# Shaping a minibinder to a DUF370 protein

The binder covers a surface of strands and helices on a DUF370 domain-containing protein from Bacillaceae, where hydrophobic side chains lie among lysines and other polar residues. All structures and binding outcomes here are computed predictions, untested by experiment.

Target: MYLHIGEDILVKTDEVIAILDKQILQSSFIMREFLDRKKEMTVNLAKGSIKSIVVTNKHIYYSPLASVTLKKRSQQKTILINGS

Starting binder: QLQMMMQQMRMMIMMMKQLAKKLSGDAKEVAEAMIKQAELLVKQAKSEKDPEKAEKKLSEFMEEMQFAMEMMAKQQ

Backbone model:
């Protein structure tokens, strides 16, 4: 299953470690320092404002999509159809 | 209530510490960073003059931790 995170970029849902709100960059020095240490594996997909950060096993994506939207998409379940 | 939320955060810290023991690589690093941030938020809540402000900060980060723990558990 894939999650669309901005531009034409898809990530496998099972590779997502965390989806963070952009406010974490302002509110948490600790989380910002962690993300800065991972700058070489960071991909910026936002042309304007960053709204979320998607942390995966391979890359960290700065996404123009809201963290709530991405979390909701990542948690969508397959609807089970009862026979009939 | 602020004290109840601080206790809830301490419980989530303990849960994430146990999860981190089973993780490796970037997932473990994310878990450790979130643990450090959560511990700082509890410490800051003790000195916060506005309890509602402290509650909001704790609640918002607890949501981030809960989602991350769910995703980390699925990778195992």
């Amino acid at each position: 299953m894939y999650l669309h995170i901005g531009e034409d970029i898809l990530v496998k849902t099972d590779e997502v470690i965390a989806i963070l709100d952009k406010q974490i960059l302002q509110s948490s020095f600790i989380m910002r320092e962690f993300l800065d240490r991972k700058k070489e594996m960071t991909v910026n997909l936002a042309k304007g404002s960053i709204k979320s950060i998607v942390v995966t096993n391979k890359h960290i994506y700065y996404s123009p999509l809201a963290s709530v939207t991405l979390k909701k998409r990542s948690q969508q379940k397959t609807i089970l159809i009862n026979g009939s | 209530q602020l004290q109840m939320m601080m206790q809830q955060m301490r419980m989530m810290i303990m849960m994430m510490k146990q999860l981190a023991k089973k993780l490796s690589g970037d997932a473990k690093e994310v878990a450790e960073a979130m643990i450090k941030q959560a511990e700082l938020l509890v410490k800051q809540a003790k000195s916060e003059k506005d309890p509602e402000k402290a509650e909001k900060k704790l609640s918002e980060f607890m949501e981030e931790m809960q989602f991350a723990m769910e995703m980390m558990a699925k990778q195992q």

The 76-residue binder meets the target mainly through helix 2, including positions 26 to 40, and helix 3, including positions 61 to 72. Each variant is compared with the parent, the best design so far. Swaps always refer to the binder, and because they come in groups, explanations of their individual effects are inferences.

## 1. Q37L and F67I

Binder Q37 hydrogen-bonds to target S28 and touches M31, while binder F67 rests against target I19, K71 and Q75. Swapping both is predicted to weaken binding greatly. The variant cannot be placed reliably on the target, so its contacts are unknown. Losing a hydrogen-bonding amide and an aromatic ring together may be the cause.

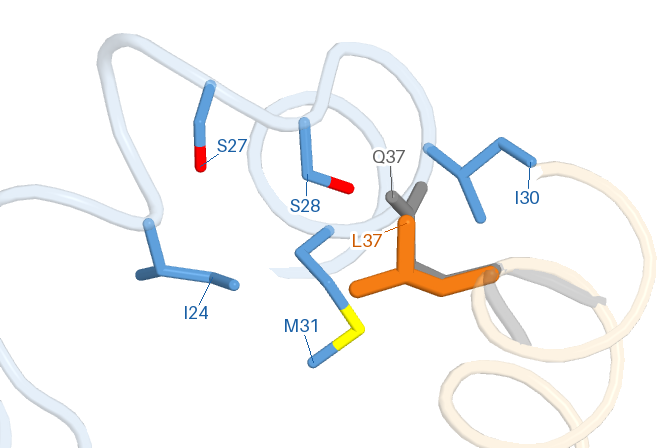
Q37L near target S28 and M31, with the variant overlaid on the parent's pose and, as in all close-ups, the old side chain gray, the new orange and target residues blue. These views use one predicted model apiece and draw its polar contacts as dashes; the text follows the consensus of the predictions, so the two can differ.

## 2. M34L and F67Y

Binder M34 lies against target M31, and F67 against target I19, K71 and Q75. Predicted binding is reduced. Leucine preserves the first contact, and tyrosine keeps the others while adding target A18 and a hydrogen bond to S74. Binder E64, however, loses its salt bridge to target K71, perhaps offsetting these gains.

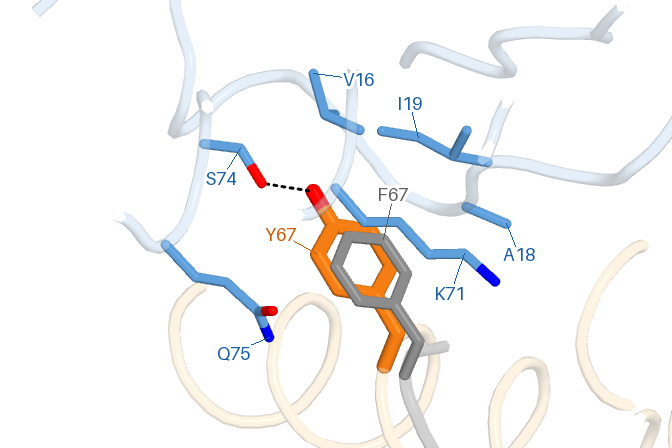
F67Y among target A18, I19, K71, S74 and Q75.

## 3. A27Q and E64S

Binder A27 touches target I17. Binder E64 contacts target L20, hydrogen-bonds to the D21 backbone and forms a salt bridge with K71. Predicted binding is essentially unchanged, and the parent stays. Glutamine still meets target I17, while serine makes only a hydrogen bond to target K71. A small polar residue seems tolerable at 64.

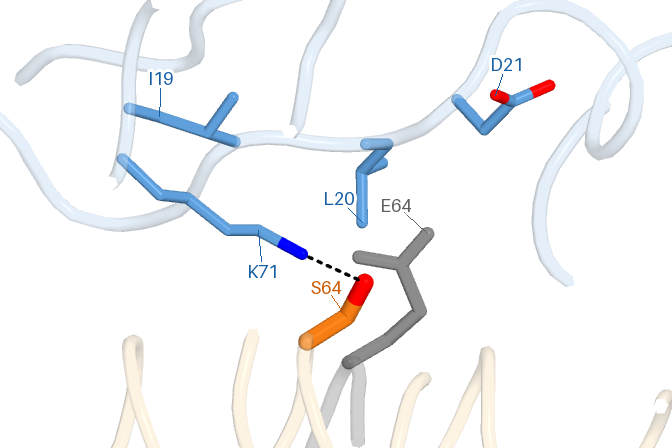
E64S beside target L20, D21 and K71.

## 4. K36I and F67D

These swaps replace binder K36, which leans on target I30, and the ring lying over target I19, K71 and Q75. The modelled interface deteriorates sharply. Isoleucine retains target I30, and aspartate forms a salt bridge with target K71 but leaves I19 and Q75. A charge pair apparently cannot replace broad nonpolar contact here.

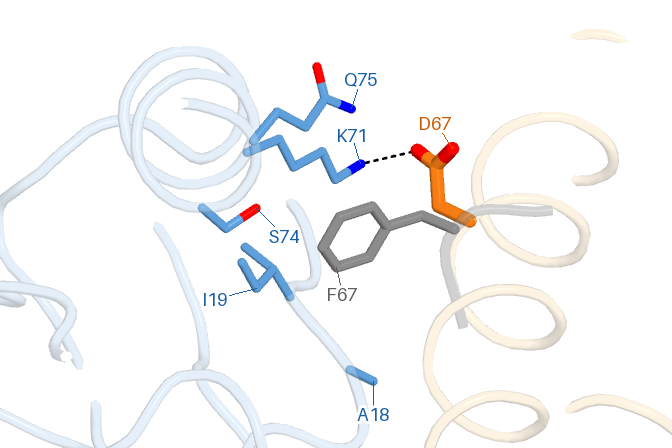
F67D near target I19, K71 and Q75.

## 5. K36S and F67L

The same two residues, K36 on target I30 and F67 on the patch around target I19, become serine and leucine. The variant is predicted to bind more weakly. Serine hardly reaches target I30, and leucine holds target I19 and K71 but not Q75. Both smaller side chains probably bury less surface.

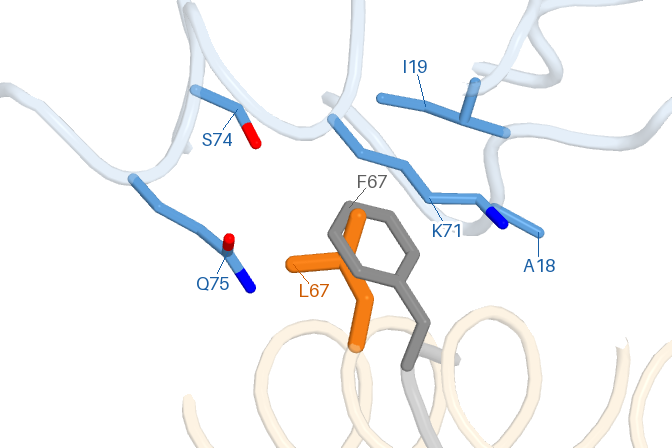
F67L with target I19, K71 and Q75.

## 6. A33E and E64K

Binder A33 sits against target F34, and E64 pairs with target K71. The predicted effect is strongly negative, and no dependable arrangement of the complex emerges. Plausibly, glutamate pushes a charge into a hydrophobic contact while lysine repels its former partner.

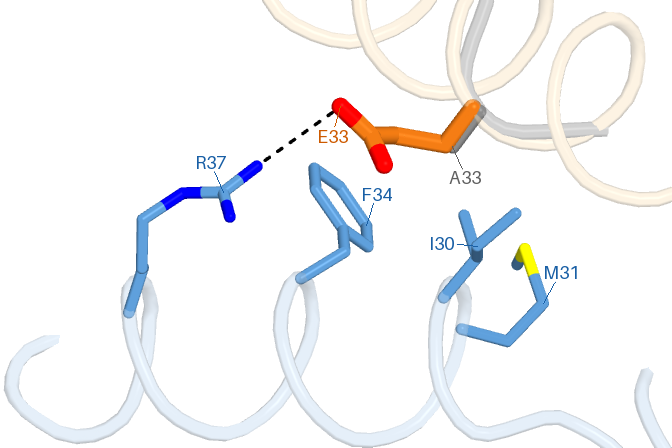
A33E near target I30, M31, F34 and R37.

## 7. K36Q and F67K

In the parent, K36 contacts target I30 and F67 spans target I19, K71 and Q75. Predicted binding is greatly reduced. Glutamine maintains the first contact, but the new lysine only grazes target Q75. A flexible, positive chain is likely a poor substitute for a ring beside target K71.

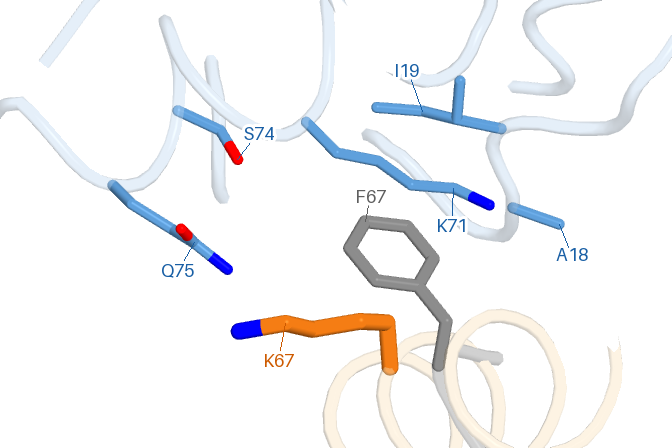
F67K near target I19, K71 and Q75.

## 8. A33V and F67R

Valine replaces the alanine facing target F34, and arginine the ring covering target I19, K71 and Q75. This pair is predicted to weaken binding substantially. Valine touches both target M31 and F34, whereas arginine offers only a hydrogen bond to target S74. Uncovering target I19 is a likely cost, although valine may also crowd its site.

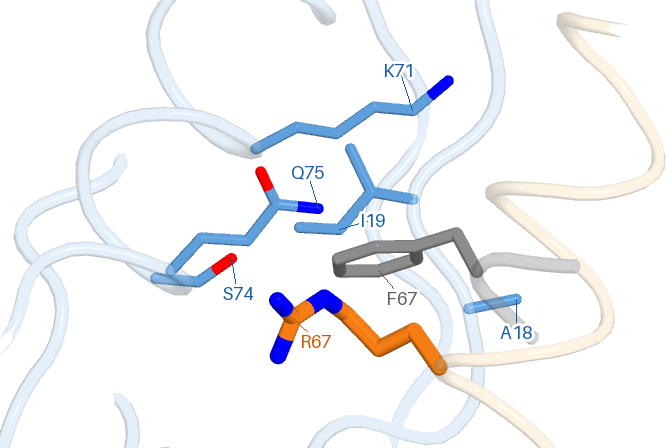
F67R beside target I19, K71 and S74.

## 9. A33G and F61Y

Binder A33 contacts target F34, and binder F61 contacts target I24. The modelled interface deteriorates markedly. Glycine loses target F34, and tyrosine only brushes I24. Contacts shift along helix 2, where binder Q37 loses its hydrogen bond to target S28. Removing alanine's methyl group may both loosen the fit and destabilize the helix.

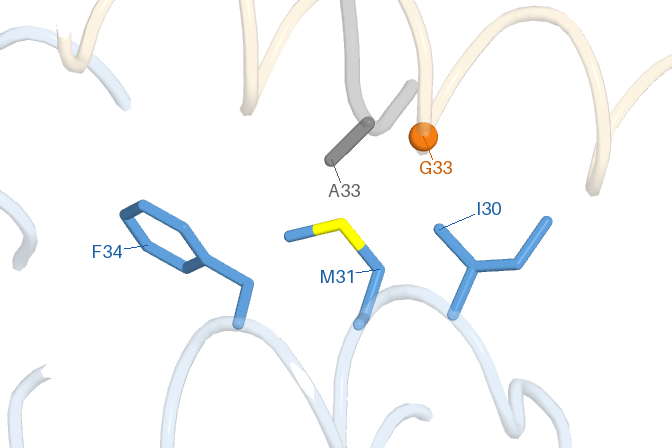
A33G facing target I30, M31 and F34.

## 10. A27R, F67L and A68L

Binder A27 touches target I17, F67 covers target I19, K71 and Q75, and A68 skims target I17 and A18. The variant is predicted to bind far more weakly. Arginine hydrogen-bonds to the target D14 backbone and L68 meets target A18, but L67 retains only target K71. Binder M71 and M72 both leave target I17, suggesting that added bulk displaces helix 3.

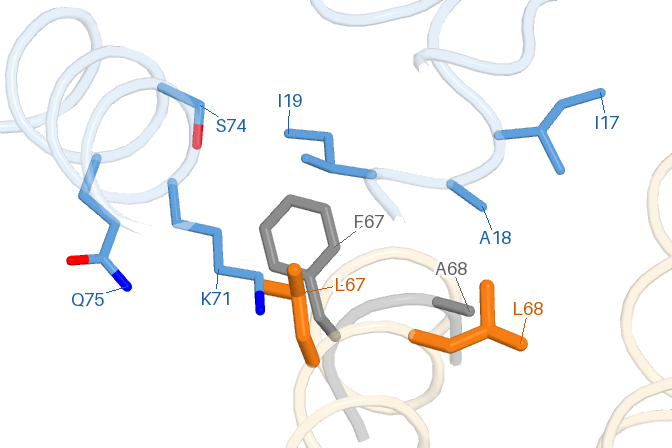
F67L and A68L near target I17, A18, I19 and K71.

## 11. F61E and F67Y

Two rings change, F61 on target I24 and F67 on target I19, K71 and Q75. The predicted effect is negative. Tyrosine again adds target A18 and a hydrogen bond to S74, but glutamate scarcely contacts target I24, and helix 2 loses contacts with target I30, M31 and F34. The ring at 61 may help seat both helices.

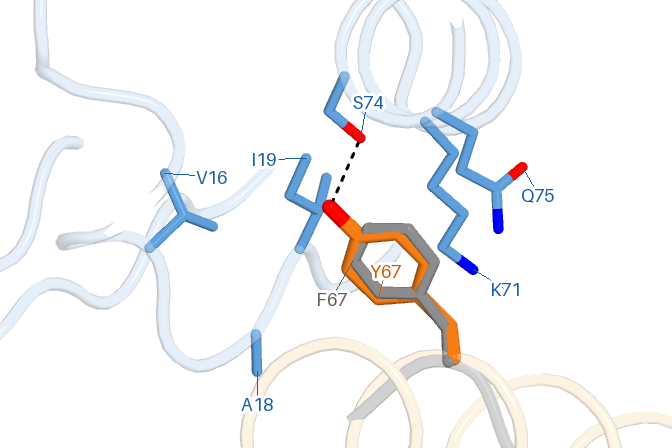
F67Y against target A18, I19, K71 and S74.

## 12. E70K and M71Q

Binder E70 hydrogen-bonds to target Q75, and binder M71 lies along target V16 and I17. The modelled interface improves, and this variant becomes the parent. Lysine makes little contact, but glutamine keeps methionine's neighbors and adds hydrogen bonds to the backbone of target T13 and V16. Satisfying these backbone groups may outweigh the losses, including the salt bridge from binder E64 to target K71.

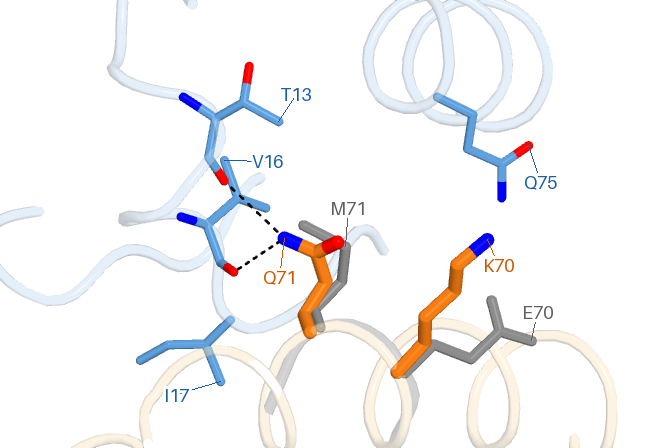
M71Q and E70K with target T13, V16, I17 and Q75.

## 13. V30R, F67N and Q71P

Binder V30 touches target I17 and F34, F67 now contacts target A18, I19, K71 and S74, and binder Q71 bonds to the target backbone. Predicted binding is drastically reduced, with no trustworthy bound structure. Each swap could contribute, since two put polar groups into hydrophobic contacts and proline removes the amide while disrupting a helix.

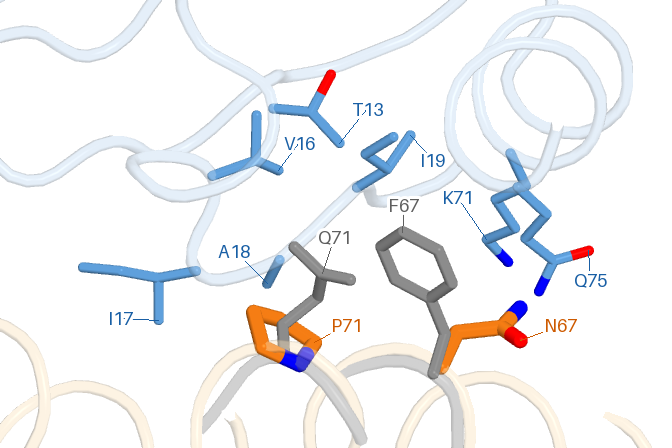
F67N and Q71P overlaid on the parent's pose near target T13, V16, I19 and K71.

## 14. K36R and Q37E

Binder K36 rests on target I30, and Q37 hydrogen-bonds to target S28 while touching M31. Predicted binding is about the same, so the parent is retained. Both replacements preserve these contacts, though arginine approaches the like charge of target R37. Similar shape and hydrogen bonding probably explain the tolerance.

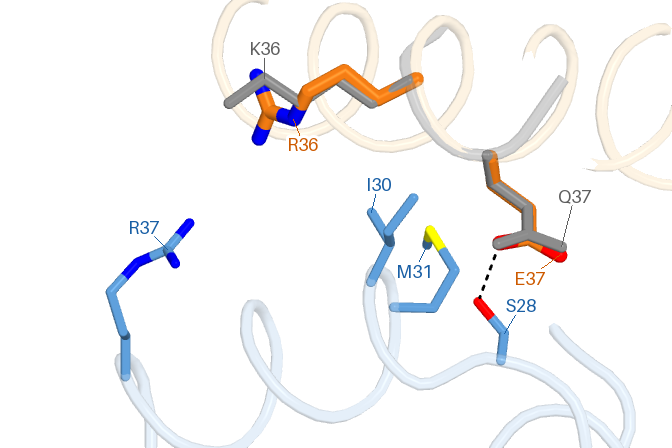
Q37E and K36R beside target S28, I30, M31 and R37.

## 15. E29W and Q37V

Binder E29 forms a salt bridge with target K38, and Q37 a hydrogen bond with target S28. The swaps are predicted to weaken binding severely. Tryptophan lies against target F34 and R37, and valine against target I24 and S28. These contacts apparently fail to compensate for the two polar links lost.

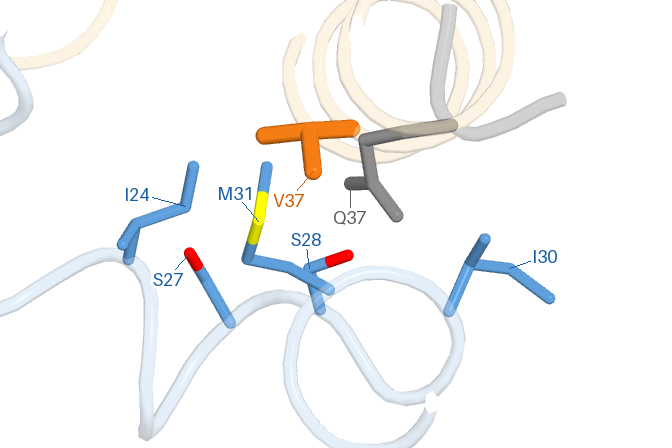
Q37V near target I24, S28 and M31.

## 16. V30Q and F67E

Binder V30 sits between target I17 and F34, while F67 covers target A18, I19, K71 and S74. The predicted effect is heavily negative, and the binder's position becomes uncertain. Burying polar groups at these two greasy sites would probably cost more than any attraction to target K71 returns.

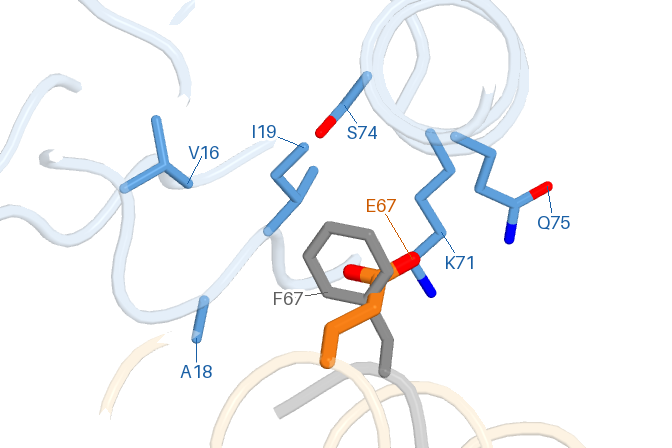
F67E near target A18, I19, K71 and S74.

## 17. D26L, E63D and Q75H

Binder D26 forms a salt bridge with target K38. Binder E63 only grazes target K71, and binder Q75 skims target residues 14 to 17 and N57. The variant is predicted to bind more tightly and becomes the parent.

Leucine nestles among target F34, K38, V55, N57 and I60, a largely hydrophobic site that seems to suit it better than a carboxylate. Histidine may also help, hydrogen-bonding to the target D14 backbone and touching E15 and I17. D63 remains peripheral.

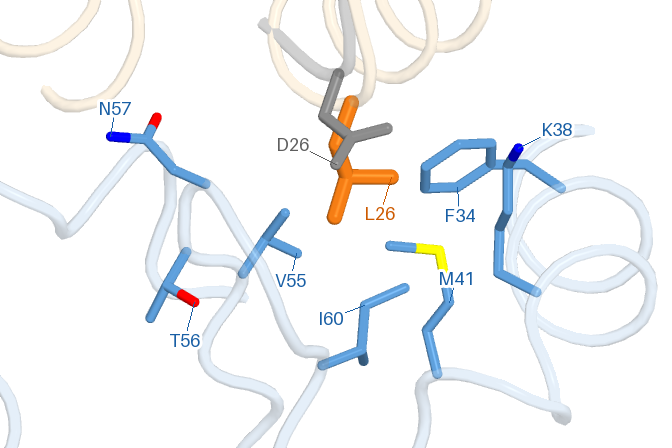
D26L among target F34, K38, V55, N57 and I60.

## 18. E64W, F67H and M72L

In this parent, E64 engages target L20, the D21 backbone and K71. Binder F67 covers target A18, I19, K71 and Q75, and M72 touches target I17. The modelled interface deteriorates greatly. Tryptophan contacts target D21, Q23 and I24 without glutamate's polar links, histidine holds only target I19 and K71, and leucine keeps I17. The first two swaps are the likelier causes.

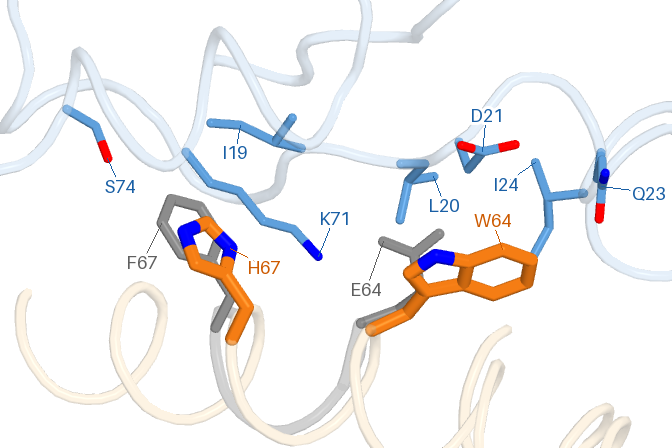
F67H and E64W with target I19, D21, Q23, I24 and K71.

## 19. E64D and M69I

Binder E64 links target L20, D21 and K71, whereas M69 has no consistent target contact. Predicted binding is improved, and both swaps are kept. Aspartate reproduces glutamate's interactions, and isoleucine still has no steady partner. Binder L26 gains target H59 and binder M34 gains target L20, but binder H75 loses target E15. A shorter acid might seat the helices more closely, though the contacts do not clearly explain the gain.

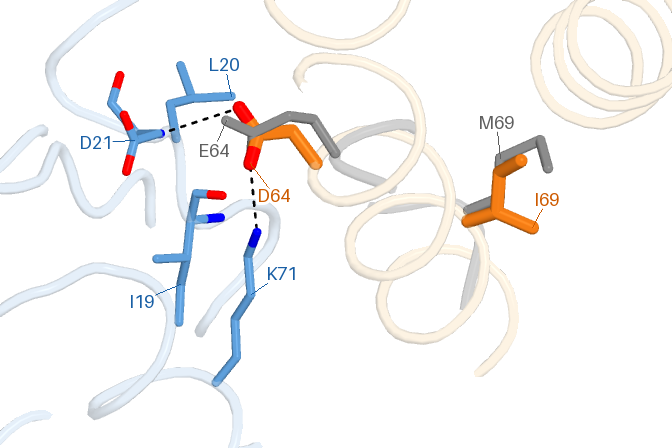
E64D beside target L20, D21 and K71.

## What this target favors

Variant 19 is the best overall, carrying D26L, E63D, E64D, M69I, E70K, M71Q and Q75H. Its interface is modelled with confidence, and it is predicted to bind far more tightly than the starting design.

Final binder: QLQMMMQQMRMMIMMMKQLAKKLSGLAKEVAEAMIKQAELLVKQAKSEKDPEKAEKKLSEFMDDMQFAIKQMAKHQ

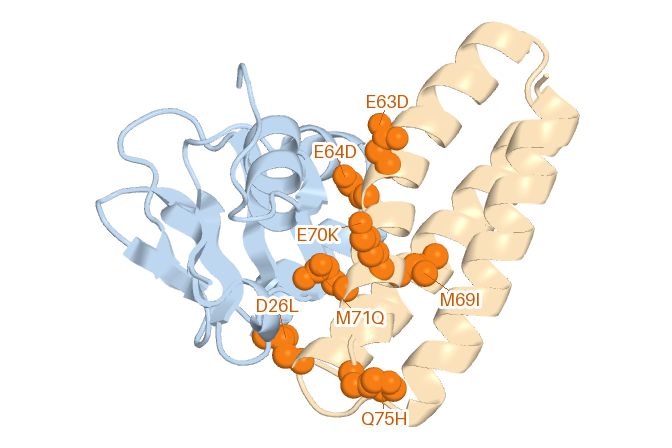
The final complex, with the target pale blue, the binder pale orange and side chains changed from the start as orange spheres.

On helix 2, the predictions favor nonpolar residues facing the surface around target F34, with leucine at 26, valine at 30 and alanine at 33. Polar partners border them, namely glutamate at 29 for target K38 and glutamine or glutamate at 37 for target S28. Lysine or arginine at 36 can lie along target I30.

On helix 3, they favor phenylalanine at 61 against target I24, aspartate at 64 for the target D21 backbone and K71, and glutamine at 71 for the backbone of target T13 and V16. Phenylalanine at 67, over target I19, has the most consistent support, since every variant replacing it is predicted to bind more weakly, although each also carries other swaps.

The predictions argue against polar residues at 30, charged or smaller ones at 67, nonpolar ones at 37, and lysine or tryptophan at 64. A new hydrogen bond or salt bridge looks most useful when the hydrophobic contact around it is preserved.